# Editing a nanobody against HigB

The target is the mRNA interferase HigB.

Target sequence: MRVISKKALLDFIKRHPGARSALLTWYSLAQACLAYGYNDLKQTFAGVDYVPPQYTVFDVGGNRFRIVAAIHYNRQSIFVRHVMTHAEYDLWTRKNLNS

Starting nanobody, numbered sequentially along the chain: QVQLVESGGGLVQAGGSLRLSCAASGFTLSSANTYWYRQAPGKEREWVAAIYGRDGSTRYADSVKGRFTISRDNAKNTVYLQMNSLKPEDTAVYYCNVETFDSDGILTPYWGQGTQVTVSA

Predicted starting complex, target first:
């Protein structure tokens, strides 16, 4: 699938250099992934959740990082909305998903 | 207003057959992905079969391949799971899971309530 964009990952890696290997591995897997639904993603990615209303969230680097994405299956495109540490994601969910 | 109703479960002897139905209202199954899952007591929910809206292609878990057949009747807006050569290990609650897509290709999943299948020795 197309990942939009790699820049979001690289910007996070500048702030968190320890994330480089995990995020670039995820990027390669996402580019090679052929998924036509959320069920197909679960077969490729061990740590993925559907988060209403329309997010797909990936656990990356042994649960250290989160990628929050919006996926357009008709265009085979993954839009990276947020790249966060586990702690940042926990705070984000309390602010954004509890309303 | 989206509803999924599973039916066709029951008690059957080993070697028997059942046909499960997943009837949808509020959206069209021909453009959706439909999956069957099952959950046995004390086990995690497991995937069984899929039929894809984009091309009607099907997939099966290895444990059911050759015994189970997923199909779709677009006129009735219903997906079926034909289960043949049933075994006691097929005993589970069977769930219909549907993935719908809006015009931008954004996914929304729906789950049915489940139907019990019990296979006696």
């Amino acid at each position: 699938m197309r990942v939009i964009s790699k820049k979001a990952l690289l910007d996070f890696i500048k702030r968190h250099p320890g994330a480089r290997s995990a995020l670039l591995t995820w990027y390669s897997l996402a580019q090679a992934c052929l998924a036509y639904g959320y069920n197909d993603l679960k077969q490729t990615f061990a740590g993925v959740d559907y988060v209403p209303p329309q997010y797909t969230v990936f656990d990356v680097g042994g649960n250290r990082f989160r990628i929050v994405a919006a996926i357009h299956y008709n265009r085979q495109s993954i839009f990276v909305r947020h790249v966060m540490t586990h702690a940042e994601y926990d705070l984000w969910t309390r602010k954004n998903l509890n309303s | 207003q989206v509803q999924l109703v599973e039916s066709g479960g029951g008690l059957v002897q080993a070697g028997g057959s059942l046909r499960l139905s997943c009837a949808a209202s509020g959206f069209t199954l021909s453009s959706a992905n439909t999956y069957w899952y099952r959950q046995a007591p004390g086990k995690e929910r497991e995937w069984v079969a899929a039929i894809y809206g984009r091309d009607g292609s099907t997939r099966y878990a290895d444990s059911v391949k050759g015994r189970f057949t997923i199909s779709r009747d677009n006129a009735k807006n219903t997906v079926y799971l034909q289960m043949n050569s049933l075994k006691p290990e097929d005993t589970a609650v069977y769930y219909c899971n549907v993935e719908t897509f809006d015009s931008d290709g954004i996914l929304t999943p729906y789950w049915g309530q489940g139907t019990q299948v019990t296979v006696s020795a």

Every structure and outcome here is a prediction, and none comes from measurement.

## CDR3 and CDR2 against target residues 37–40 and 73–74

What does the edit S103->K do in the binder's CDR3?

Prediction: It leaves binding about the same, and the starting design remains the baseline. Serine and lysine both hydrogen-bond to target N74 through their backbone, which probably explains why the side chain matters little.

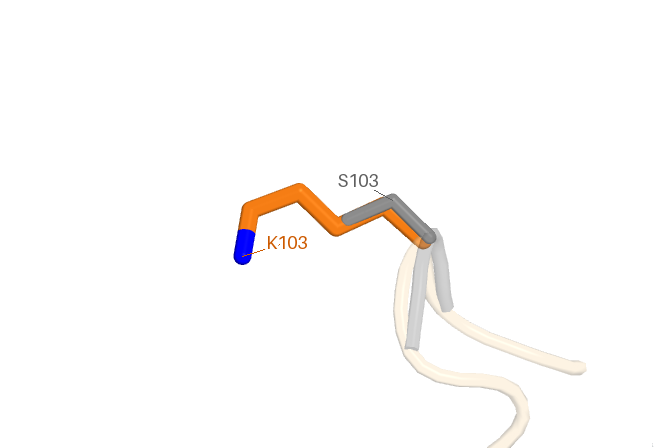
S103->K, with the old side chain in gray and the new one in orange; target residues, blue in close-ups, are too distant to appear here. Here and below, any dashes link polar atoms that lie close in one sampled model; a bond that most other predictions lack is treated as absent in the text.

How does the binder respond to E99->D, also in CDR3?

Prediction: This variant is a far poorer predicted binder. E99 rests against target G37 and Y38, and hydrogen-bonds to the backbone of target Y38 and N39 and to the N39 side chain. With aspartate, no reliable complex emerges. The charge is unchanged, so the shorter side chain probably cannot reach these partners.

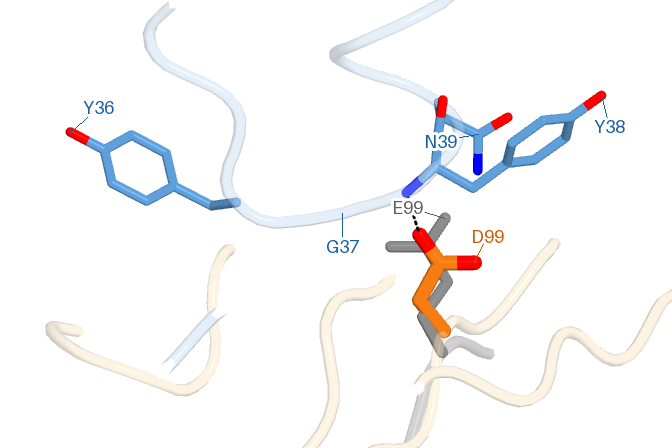
E99->D beside target Y36, G37, Y38 and N39.

What follows from R59->S in CDR2?

Prediction: The edit is predicted to weaken binding. Binder R59 forms a salt bridge with target D40, whereas serine makes no consistent contact. A long, positive side chain seems to suit this acidic spot.

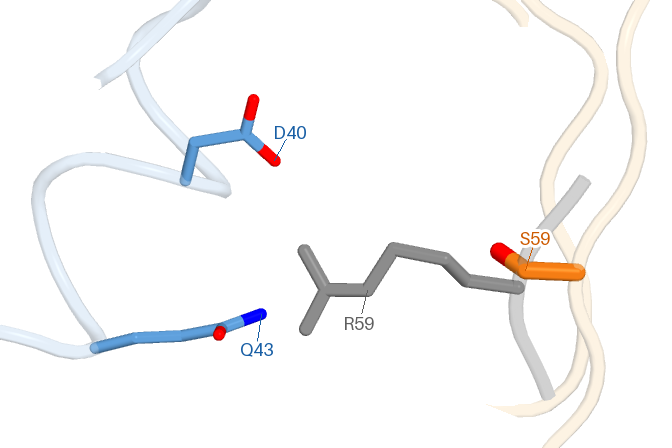
R59->S with target D40 and Q43.

How does G105->R in CDR3 fare?

Prediction: It is predicted to be very harmful. Binder G105 shares a backbone-to-backbone hydrogen bond with target Y73, and the arginine variant cannot be placed on the target with confidence. The close approach of the two backbones may leave no room for a side chain.

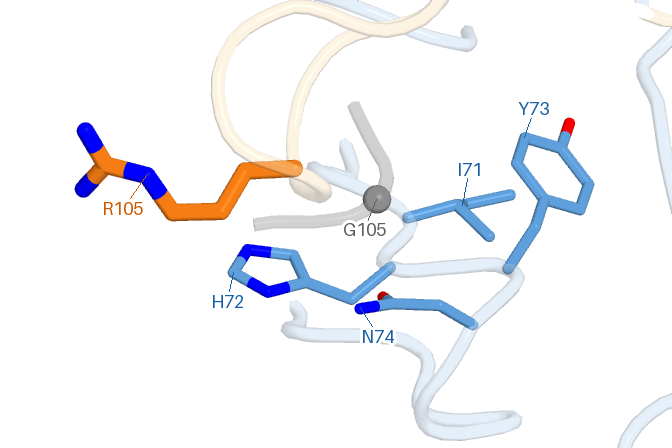
G105->R near target I71, H72, Y73 and N74.

## Around the target's tyrosines

What happens with L107->V in CDR3?

Prediction: The edit is predicted to strengthen binding, and this variant becomes the baseline. Leucine touches target G37, Y38, Y50 and Y73. Valine keeps only Y50 and Y73, but adds a hydrogen bond from its backbone to target Y50. Elsewhere, binder Y52 now meets target Y36, and binder F101 meets target G37. The smaller side chain may let the surrounding loops settle closer.

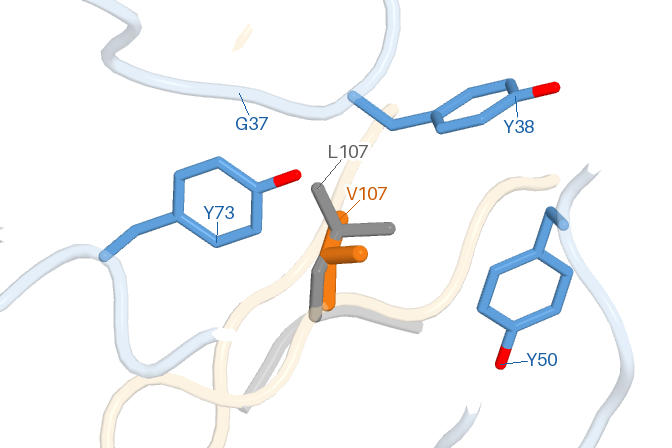
L107->V among target G37, Y38, Y50 and Y73.

What is the effect of N33->Y in CDR1?

Prediction: The result is a much poorer predicted binder than the baseline. Binder N33 hydrogen-bonds to the backbone of target Y36, while the tyrosine variant has no dependable binding geometry. The ring is probably too bulky for a site that suits a small amide.

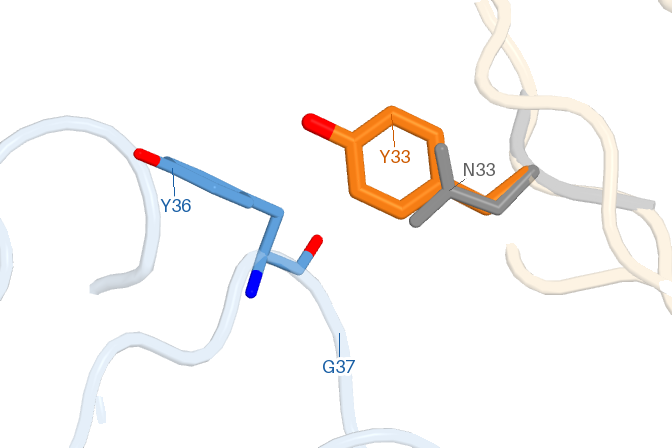
N33->Y, laid onto the earlier design's pose, with target Y36 and G37.

How does Y52->R in CDR2 compare with the baseline?

Prediction: Binding is predicted to weaken. Tyrosine lies against target Y36 and D40 and hydrogen-bonds to D40. Arginine keeps the Y36 contact and forms a salt bridge with D40 instead. The charge pair apparently does not make up for the ring's fit, perhaps because binder R59 already pairs with that aspartate.

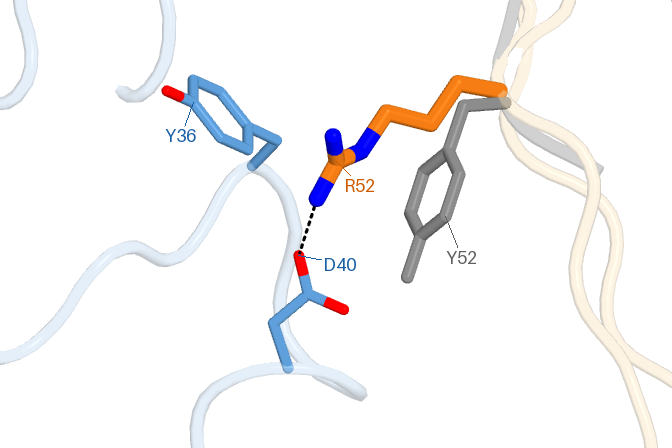
Y52->R next to target Y36 and D40.

What comes of P109->W in CDR3?

Prediction: The edit is predicted to weaken binding greatly. Proline touches target Y50, and tryptophan reaches target Y38 as well. However, binder Y37, in the framework, no longer rests against target N39, and binder E99 loses its hydrogen bonds to that residue. The large ring seems to gain its contact by disturbing a more valuable network.

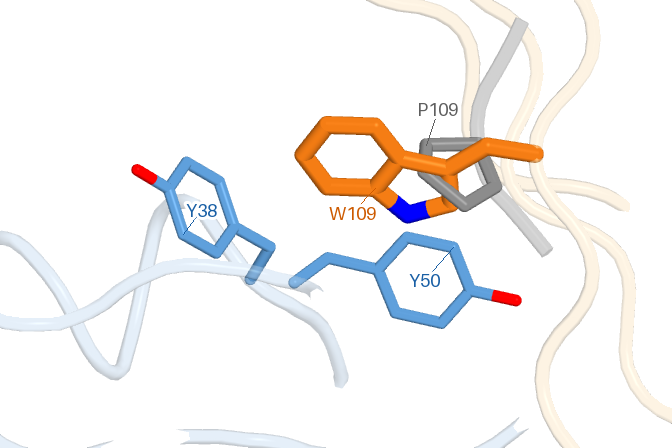
P109->W with target Y38 and Y50.

How does the binder take V107->P?

Prediction: Proline is predicted to be harmful, so valine stays. The backbone hydrogen bond to target Y50 and the contact with target Y73 survive, but the packing against Y50 is lost. Binder Y35 gains packing and a hydrogen bond with target D40, which apparently do not compensate.

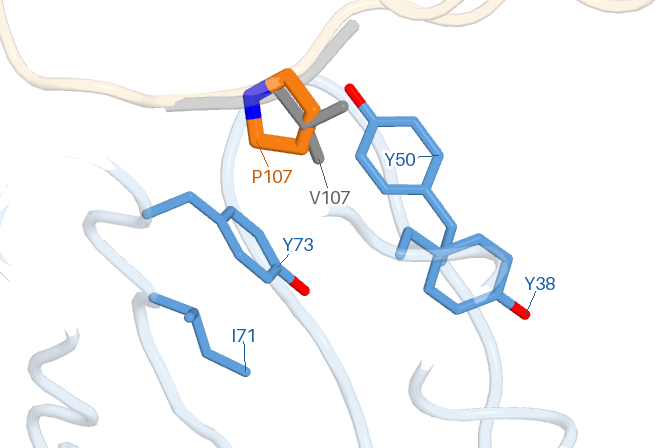
V107->P among target Y38, Y50, I71 and Y73.

What does G105->S do?

Prediction: This variant is a far poorer predicted binder. Glycine's backbone bond to target Y73 gives way to a complex too uncertain to interpret. Since small serine fares as badly as arginine, the position may need glycine's lack of a side chain or its unusual freedom of backbone angles.

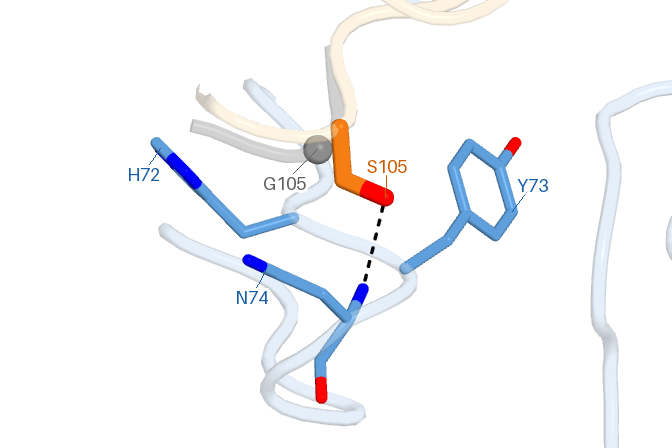
G105->S near target H72, Y73 and N74.

What is the outcome of V107->T?

Prediction: It is predicted to weaken binding sharply. Threonine still touches target Y73, but loses both the packing and the backbone hydrogen bond that valine makes with target Y50. The two side chains are nearly the same shape, so the likely cause is a polar hydroxyl replacing a methyl group among aromatic rings.

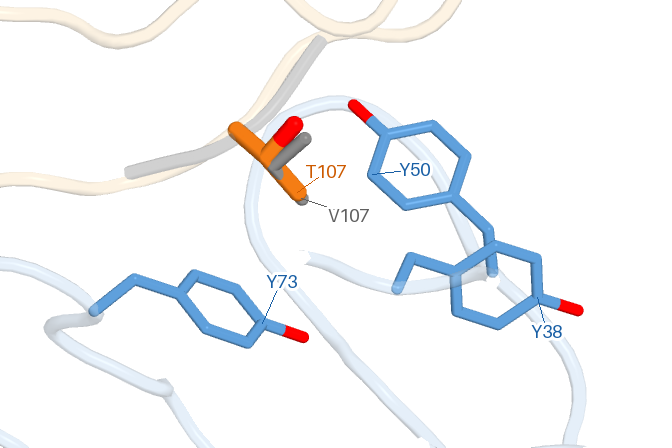
V107->T with target Y38, Y50 and Y73.

## CDR1 near target residues 36–39, and CDR3 near target Q54 and H72

How does Y35->K in CDR1 fare?

Prediction: Lysine is predicted to be very harmful. Binder Y35 lies against target N39, and the variant yields no trustworthy placement on the target. A flexible, charged chain is probably a poor substitute for the flat ring.

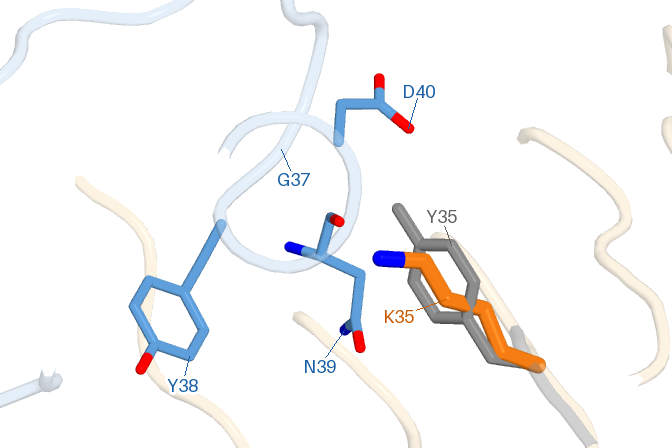
Y35->K, laid onto the earlier design's pose, with target G37, Y38, N39 and D40.

What follows from I106->L in CDR3?

Prediction: This variant is a better predicted binder, and L106 joins V107 in the baseline. Leucine keeps isoleucine's contacts with target Q54 and H72 and also reaches target A70. Binder D102 and T108 both gain hydrogen bonds to target Q54. Moving the side chain's branch away from the backbone may help the loop fit against the target's strand.

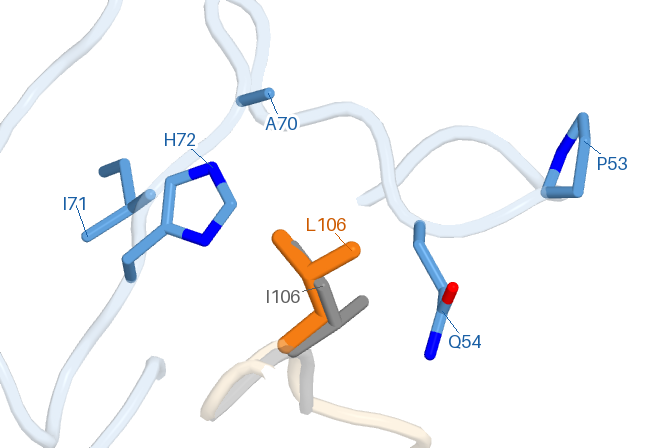
I106->L among target P53, Q54, A70, I71 and H72.

What happens with N33->S in CDR1?

Prediction: The edit is predicted to weaken binding. Asparagine's hydrogen bond to the backbone of target Y36 disappears, and serine finds no lasting contact. Together with the tyrosine variant, this suggests that length matters here, with serine too short and tyrosine too large.

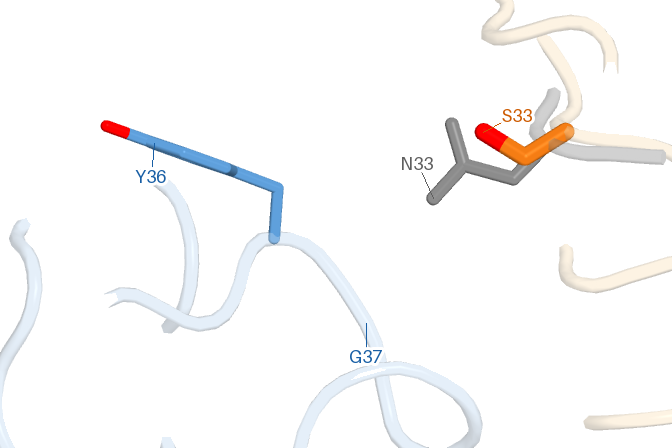
N33->S beside target Y36 and G37.

How does the binder respond to D104->R in CDR3?

Prediction: The charge reversal is predicted to be harmless but no real help, so the baseline keeps D104. Both residues hydrogen-bond to target H72 through their backbone. Arginine adds a hydrogen bond to target Q54 without evident benefit. As at binder position 103, the backbone seems to do the work.

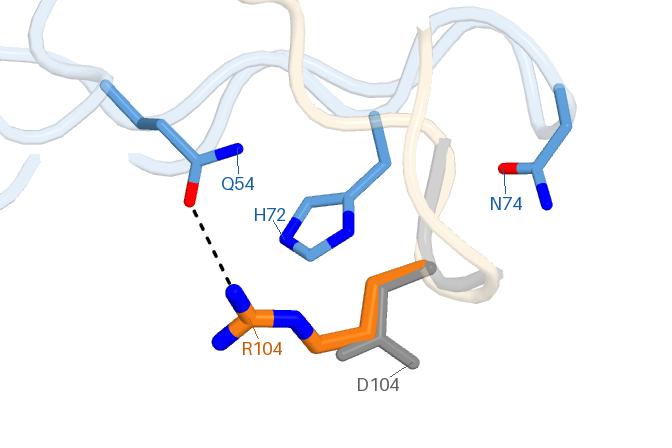
D104->R with target Q54, H72 and N74.

What is the effect of Y35->W in CDR1?

Prediction: Tryptophan is predicted to be helpful and is carried forward. Like tyrosine, it rests against target N39, while binder E99 loses its hydrogen bond to the N39 side chain. These contacts do not explain the gain, although a broader ring may cover the site better, which would also fit the poor result with lysine.

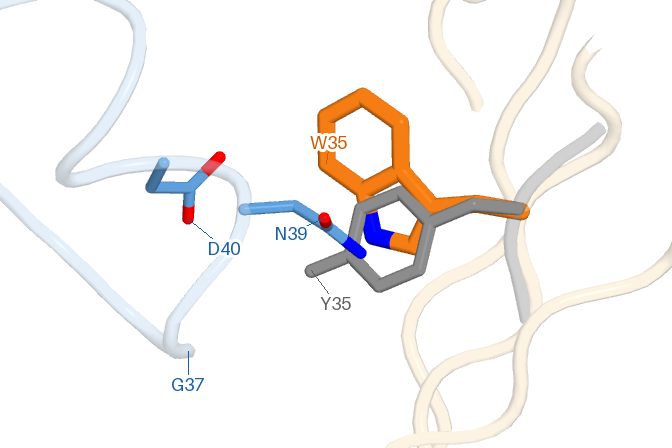
Y35->W near target G37, N39 and D40.

## The whole interface

The best design combines L107->V, I106->L and Y35->W. It is a far better predicted binder than the starting nanobody, and its interface is modelled with confidence.

Final sequence: QVQLVESGGGLVQAGGSLRLSCAASGFTLSSANTWWYRQAPGKEREWVAAIYGRDGSTRYADSVKGRFTISRDNAKNTVYLQMNSLKPEDTAVYYCNVETFDSDGLVTPYWGQGTQVTVSA

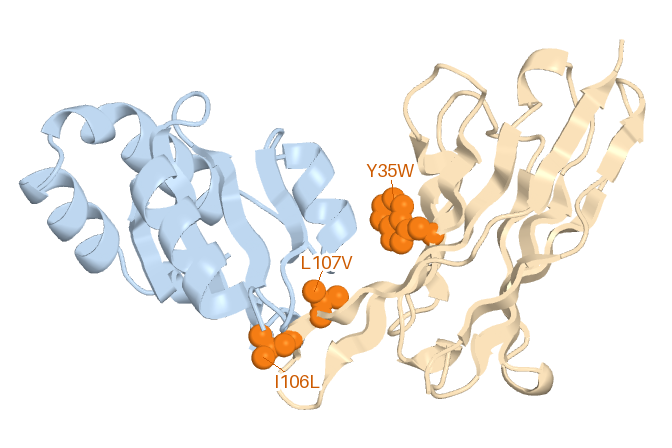
The final complex, with the target in pale blue, the binder in pale orange and the side chains that differ from the start as orange spheres.

Around target residues 36–40, the predictions favor well-placed polar groups flanked by aromatic rings. Binder W35, Y37, N97 and E99 surround target N39, with a large ring preferred at 35 and glutamate's reach at 99. Binder N33 suits the backbone of target Y36, and binder Y52 and R59 together hold target D40.

Along target Y50, Q54 and residues 70–74, they favor a CDR3 that combines backbone hydrogen bonds with nonpolar packing: glycine at binder position 105, leucine at 106, valine at 107 and proline at 109. Binder positions 103 and 104 each tolerate the positive residue tried there, without gain.

In the binder, the predictions argue against a side chain at 105, large rings at 33 or 109, and shorter residues at 33, 59 or 99. They also disfavor threonine or proline at 107, and positive chains in place of the rings at 35 and 52.